# Antibody variants against the END3 EH domain

The starting design was an antibody Fv with no reliably modelled placement on its target, the EH domain of actin cytoskeleton-regulatory complex protein END3 from Eremothecium gossypii.

Target: EIKKYWQIFSGLSPSDNKVTHDQVAPILHNSKLEAGVLGKIWFLSDIDGDGNLDFEEFVICMRLIFDMVNQNITAVPDELPDWLVPGSKVE

Starting design: VH: QVQLVQSGAEVKKPGASVKVSCKASGYTSIYRPIHWVRQAPGQGLEWMGYILPLYGYTKYNEKFRGKATMTSDTSASTAYMELSSLRSDDTAVYYCARGEGRRSGLAYWGQGTTVTVSS VL: DIVMTQSPSTLSASVGDRVTITCKASQDIYSYLAWYQQKPGKAPKLLISDASSLQSGVPSRFSGSGSGTEFTLTISSLQPDDFATYFCQQVRRKPYTFGQGTKLEIK

Every structure and binding outcome here came from computation, not experiment. Binder residues carry H: (heavy) or L: (light) and are numbered sequentially along each chain; unprefixed residues are the target's. Each variant was built from and compared with the incumbent, the best design so far.

## H:K59R

Per the model, H:K59R probably left affinity as poor as before. Exchanging one positive side chain for another in CDR-H2 still gave no dependable pose, so the starting design stayed.

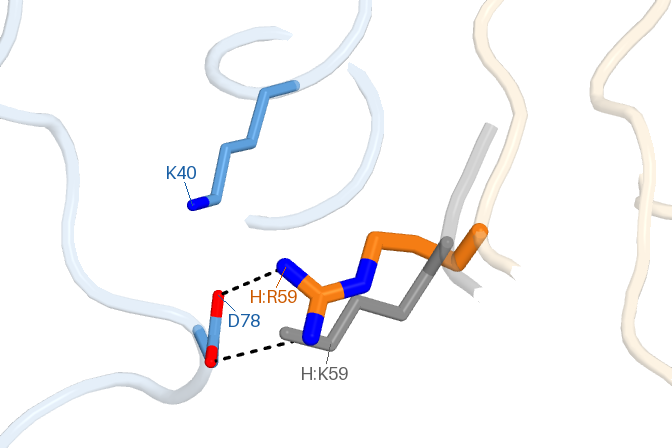
H:K59R is shown with the old side chain in gray, the new in orange, and target K40 and D78 in blue. Here and below, any dashes link polar atoms that lie close in one sampled model; the discussion ignores those that don't recur across predictions.

## H:P33A

With H:P33A, predicted binding improved, and the mutation was kept. The binder now had a defined pose, with this CDR-H1 alanine just brushing F43. So light a contact explains little; removing proline may instead have relieved a backbone constraint.

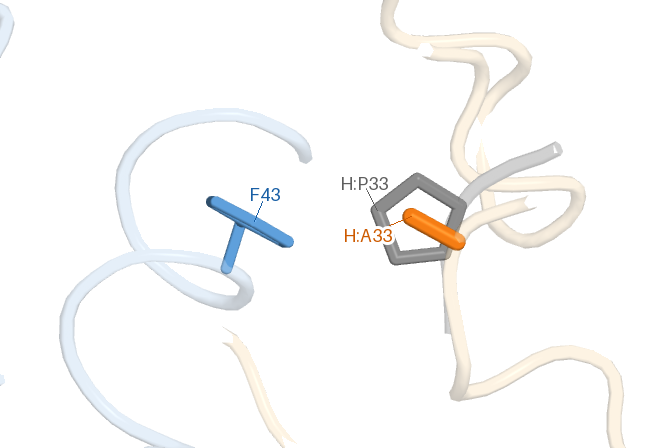
H:P33A is shown with target F43.

## H:G101K

H:G101K was expected to strengthen binding and joined the incumbent. In CDR-H3, glycine had grazed I47, D48 and G49, whereas lysine rested against D48, and H:A33 settled onto F43. A positive side chain plausibly suited this acidic loop.

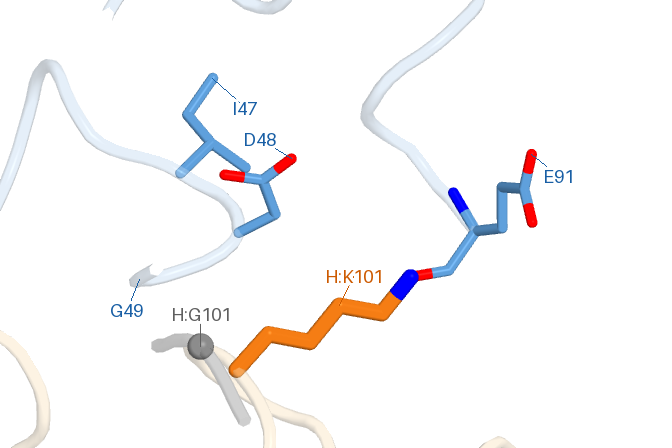
H:G101K is shown with target I47, D48, G49 and E91.

## H:Y55F

Swapped into the incumbent, H:Y55F severely impaired modelled binding and was dropped. The CDR-H2 tyrosine had hydrogen-bonded to H21 and packed against H21, L28, L38 and G39. Phenylalanine lacks only the hydroxyl, yet the pose became uncertain, suggesting that the hydrogen bond anchored the ring.

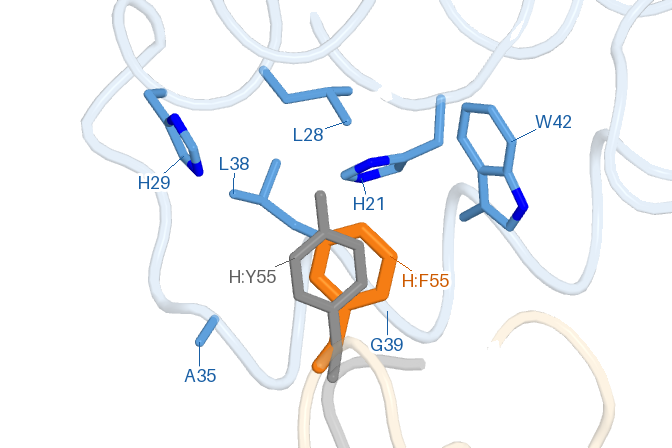
H:Y55F is shown with target residues including H21, L28, L38 and G39.

## H:E100K

Following H:E100K, the antibody was predicted to bind more weakly, so glutamate stayed. Either CDR-H3 side chain only skimmed D48, and the charge reversal made no salt bridge. Elsewhere, H:Y55 gained packing against A35, but L:Y30 lost its hydrogen bond to D82, hinting at an indirect cost.

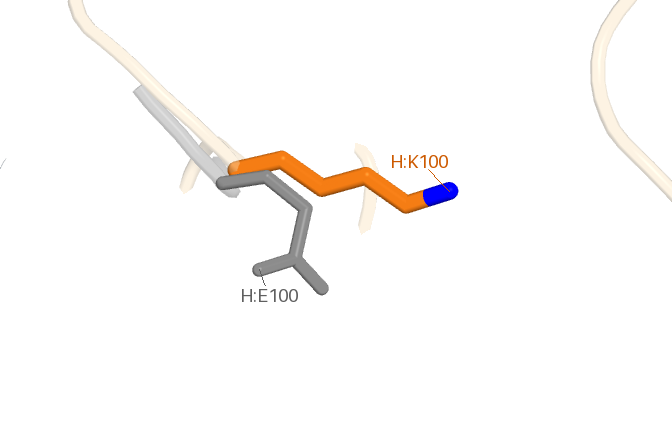
H:E100K is shown with no target residue near enough to draw.

## H:K101G and H:R103Y

The H:K101G and H:R103Y variant showed far better computed binding and became the incumbent. Glycine gave up packing against D48, while tyrosine traded arginine's salt bridge with E79 for contact with I47 and V85. Between them in CDR-H3, H:R102 gained I47 packing and a hydrogen bond to the L44 backbone.

With glycine restored, only H:R103Y separated this variant from the earlier H:P33A design. That comparison credits the tyrosine, probably for covering nonpolar surface.

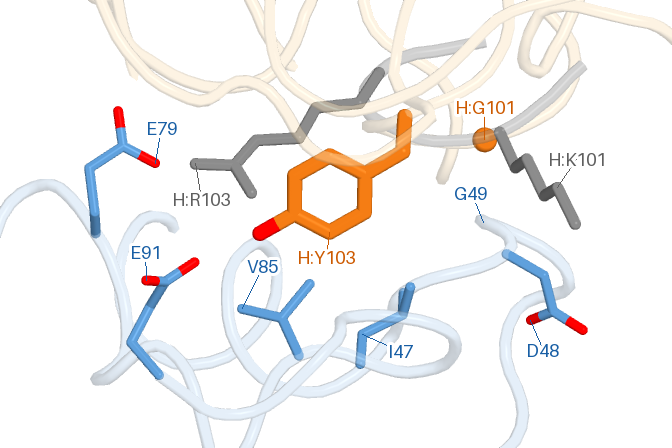
H:K101G and H:R103Y are shown with target residues including I47, D48, E79 and V85.

## H:Y55I

Per the model, H:Y55I probably lowered affinity sharply, and it was rejected. Tyrosine's contacts with H21, L28, A35, L38 and G39 gave way to an unresolved pose. Branched isoleucine offers neither a flat ring nor a hydroxyl to this helical surface.

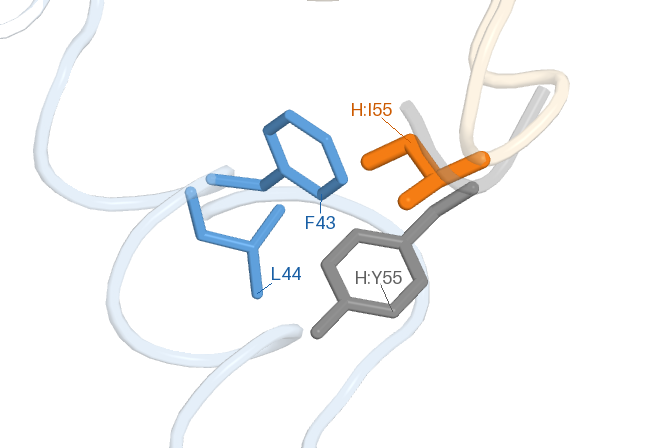
H:Y55I is shown with target F43 and L44, the old binder superimposed on the new pose.

## L:K94H

With L:K94H, predicted binding held roughly steady, and the incumbent stayed. The CDR-L3 lysine had formed a salt bridge with E79 and a hydrogen bond to the D78 backbone. Histidine replaced these with a hydrogen bond to E79 and kept its own backbone bond to that residue, suggesting that the charge was dispensable.

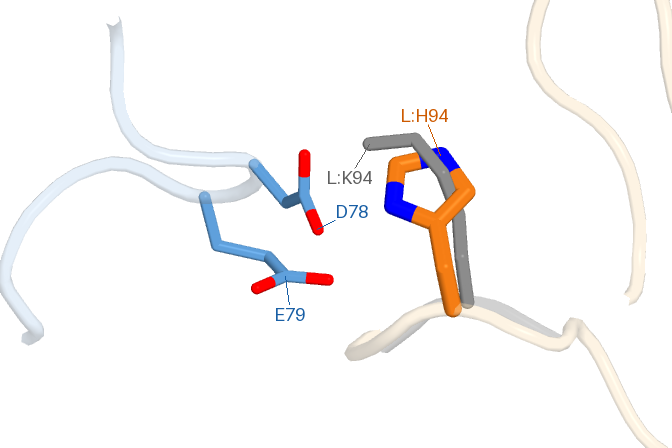
L:K94H is shown with target D78 and E79.

## L:K94S

L:K94S was expected to make binding neither stronger nor weaker and was not adopted. Serine retained only the bond from its backbone to E79, which needs no long side chain. New contacts, including L:Y32 with K89 and L:S67 with E91, may have offset the losses.

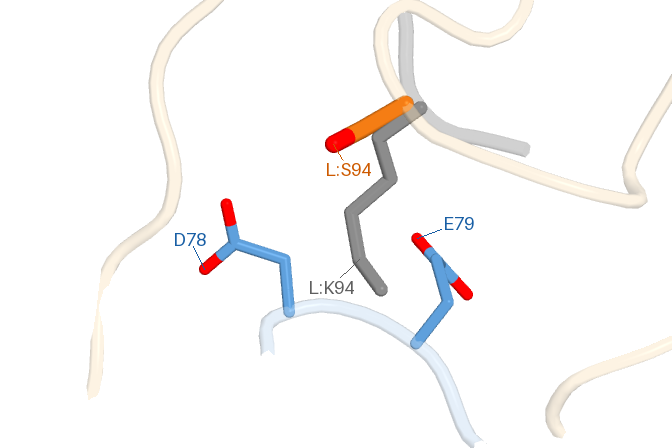
L:K94S is shown with target D78 and E79.

## H:Y55L

Placed in the incumbent, H:Y55L greatly impaired computed binding and was discarded. Where tyrosine had bonded to H21 and covered the adjoining helical patch, leucine yielded no trustworthy pose. Hydrophobicity alone was apparently insufficient.

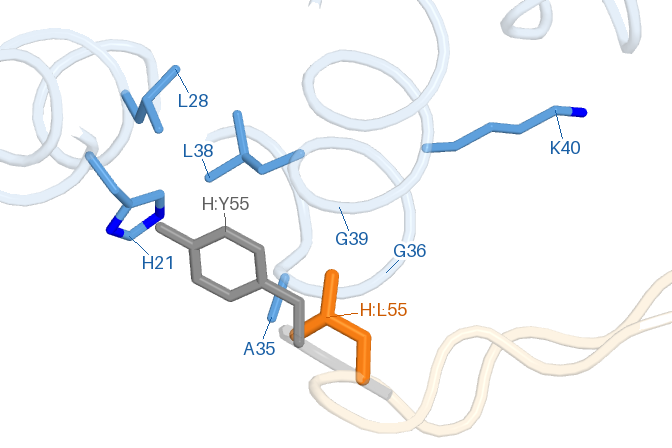
H:Y55L is shown with target residues including H21, L28, A35 and L38.

## H:L54A and H:R102I

Following H:L54A and H:R102I, predicted binding was far weaker, and neither was kept. H:L54 in CDR-H2 had lain against H21 and W42. H:R102 had contacted F43, L44 and I47, hydrogen-bonding to the backbones of the latter two. No clear pose survived, and either the shortened leucine or the missing arginine could have been responsible.

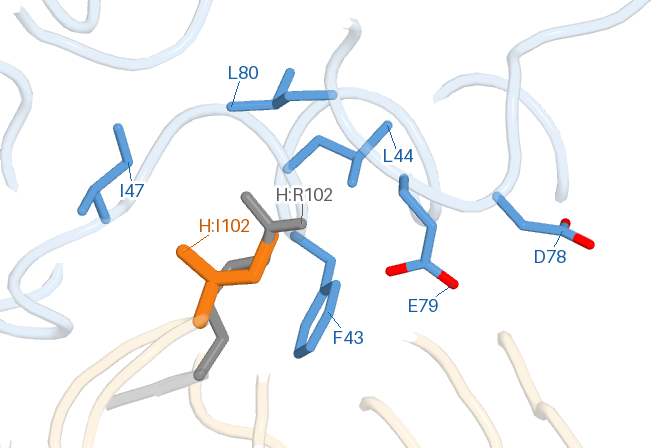
H:R102I is shown with target residues including F43, L44, I47 and E79.

## H:Y31F and L:K94S

The H:Y31F and L:K94S variant showed essentially unchanged modelled binding, leaving the incumbent in place. In CDR-H1, phenylalanine preserved tyrosine's packing against H21 and G51 and added W42; serine again kept only its backbone bond to E79. Since L:K94S alone had been neutral, this tyrosine's hydroxyl seemed unnecessary.

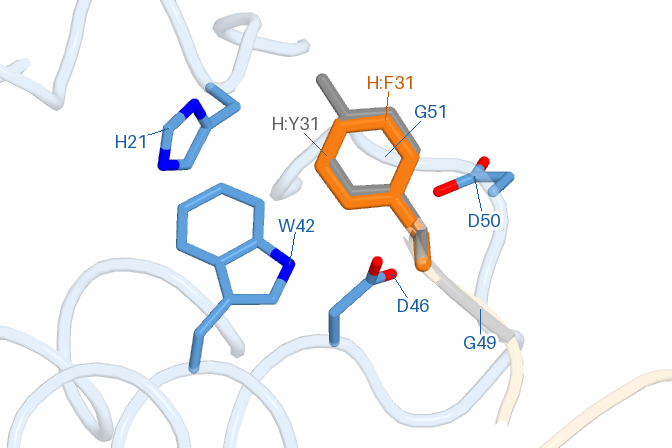
H:Y31F is shown with target residues including H21, W42 and G51.

## H:R32S

Per the model, H:R32S probably lowered affinity, so arginine stayed. This CDR-H1 residue had pressed against G49 and hydrogen-bonded to its backbone. Serine hardly reached G49 and was presumably too short to hold the loop. H:R102 also lost its bond to L44.

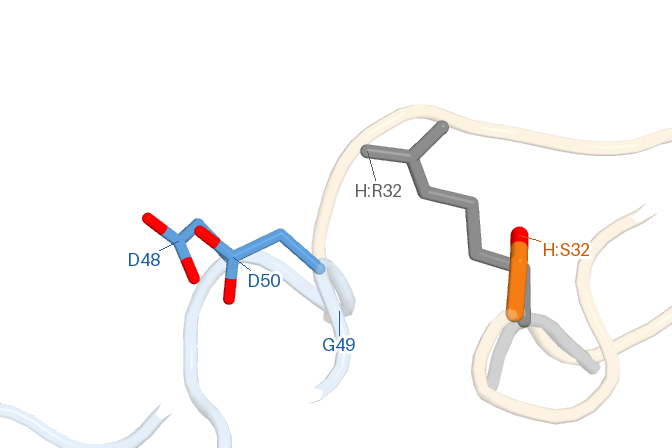
H:R32S is shown with target D48, G49 and D50.

## H:Y103L and L:R93N

With H:Y103L and L:R93N, computed binding stayed about level, and neither was adopted. Leucine lost the I47 contact and only brushed V85. In CDR-L3, asparagine remained against E79 but lacked arginine's salt bridge with D82. New contacts between L:S31 and K89 may have compensated, though the mutations' separate effects were unresolved.

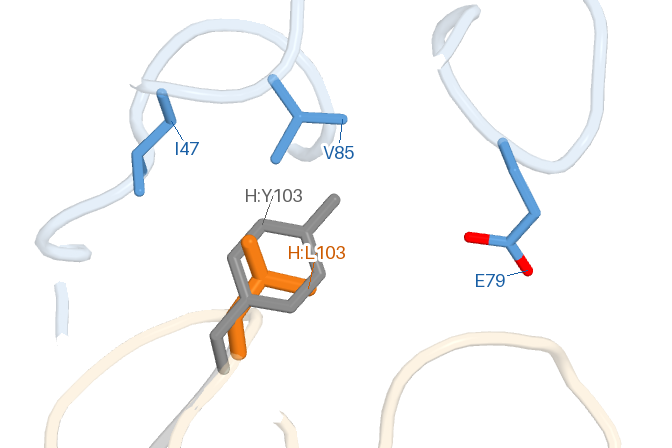
H:Y103L is shown with target I47, E79 and V85.

## H:Y103V

H:Y103V was expected to weaken binding and was rejected. Tyrosine had spanned I47 and V85, whereas valine merely grazed I47, and L:Y32 lost its contacts with V85 and P86. Valine, shorter than tyrosine or leucine, may have lacked the reach for this nonpolar patch.

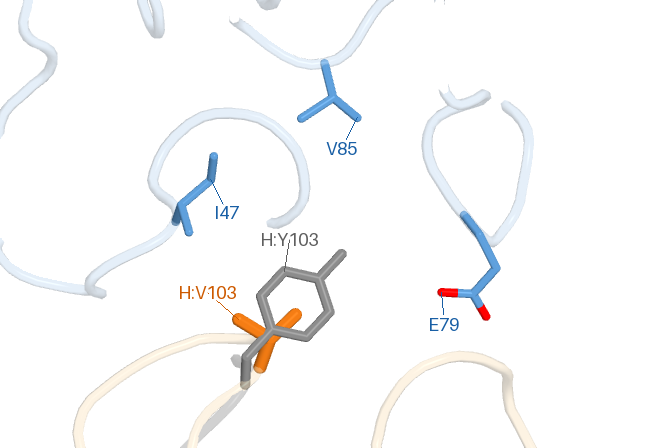
H:Y103V is shown with target I47, E79 and V85.

## H:Y50F

Swapped into the incumbent, H:Y50F slightly boosted predicted binding and was carried forward. Both CDR-H2 rings packed against F43. L:K94 now touched F43 too, while L:R93 lost its salt bridge with D82. A less polar ring may have suited its aromatic neighbour, but the contacts offered no clear explanation.

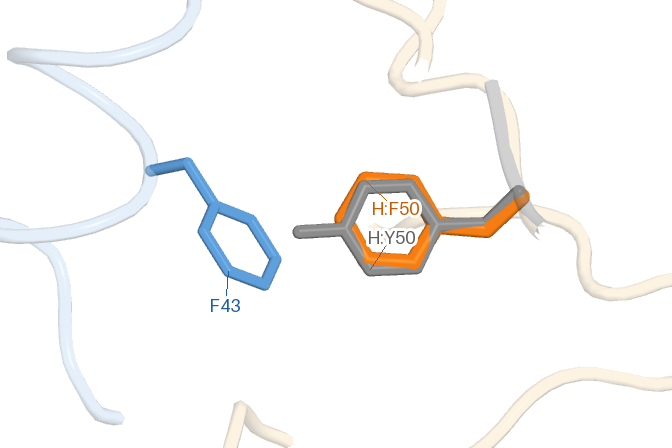
H:Y50F is shown with target F43.

## H:Y55F on the H:F50 background

Following H:Y55F, this binder was predicted to bind far more weakly, so tyrosine stayed. This time the pose remained interpretable: phenylalanine still lay against L28, A35, L38 and G39 but lost both the hydrogen bond and the packing with H21. That strengthened the inference that the hydroxyl mattered.

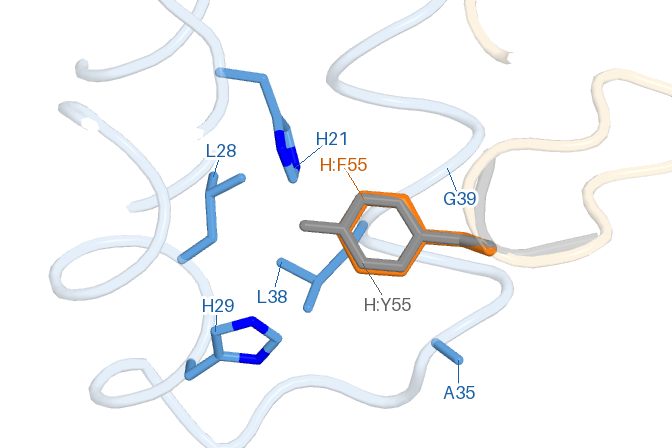
H:Y55F is shown with target residues including H21, L28, A35 and L38.

## H:S29F and L:K94S

The H:S29F and L:K94S variant showed slightly poorer computed binding and was dropped. In CDR-H1, serine had skimmed G49, and phenylalanine found no lasting contact. L:K94S surrendered the F43 packing, D78 hydrogen bond and E79 salt bridge. Its earlier neutral result predated that F43 contact, so neither mutation could be singled out.

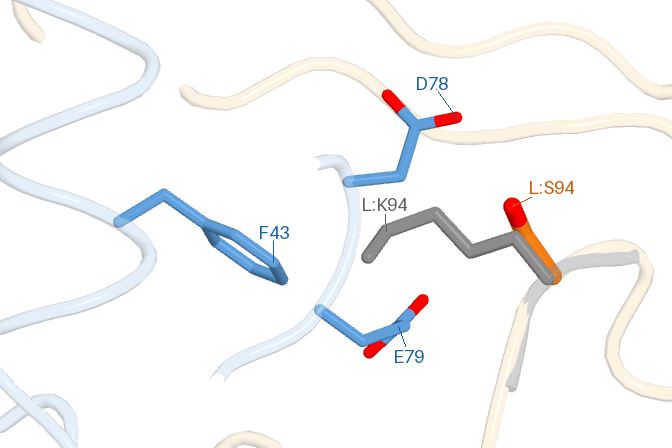
L:K94S is shown with target F43, D78 and E79.

## H:Y31Q

Per the model, H:Y31Q probably reduced affinity greatly, and it was rejected. Glutamine kept G51 and reached W42 but lost H21, while H:R32 lost a hydrogen bond to the D48 backbone. Given that phenylalanine had been tolerated, an aromatic ring against H21 appeared important.

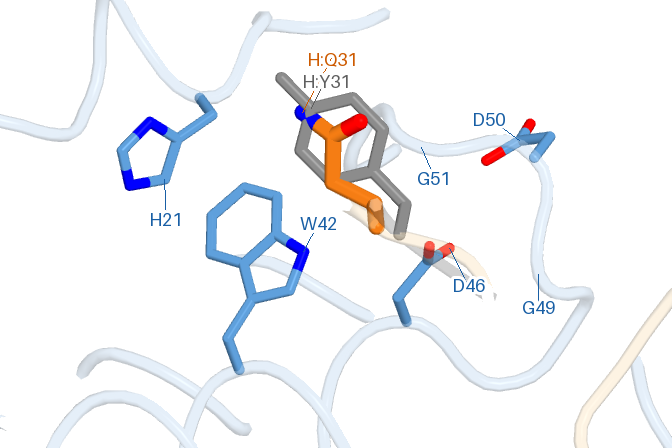
H:Y31Q is shown with target residues including H21, W42 and G51.

## The resulting design and the target's preferences

The best design carried H:P33A, H:Y50F and H:R103Y. Its predicted binding was far better than the start's, with moderate confidence in the modelled interface.

Final design: VH: QVQLVQSGAEVKKPGASVKVSCKASGYTSIYRAIHWVRQAPGQGLEWMGFILPLYGYTKYNEKFRGKATMTSDTSASTAYMELSSLRSDDTAVYYCARGEGRYSGLAYWGQGTTVTVSS VL: DIVMTQSPSTLSASVGDRVTITCKASQDIYSYLAWYQQKPGKAPKLLISDASSLQSGVPSRFSGSGSGTEFTLTISSLQPDDFATYFCQQVRRKPYTFGQGTKLEIK

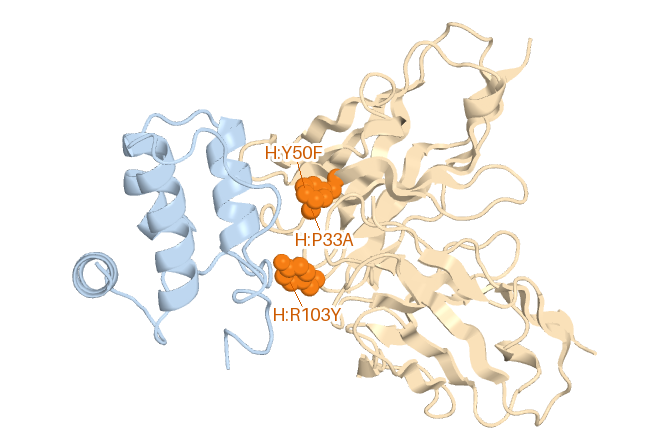
The final complex is shown with the target in pale blue, the binder in pale orange, and side chains differing from the start as orange spheres.

The predictions favored aromatic residues around H21: tyrosine specifically at H:55, and tyrosine or phenylalanine at H:31. They preferred alanine to proline at H:33, arginine at H:32 to reach the D48 and G49 backbone, and, slightly, phenylalanine at H:50 against F43. At H:103, they favored a sizeable, largely nonpolar side chain near I47 and V85. H:L54 and H:R102 appeared worth preserving, although they were only changed together. The light chain met acidic D78, E79 and D82, yet L:94 tolerated histidine or serine.

The changes to avoid, by these predictions, were replacing H:Y55, removing the ring at H:31, shrinking H:32 to serine or H:103 to valine, and reversing the charge of H:E100.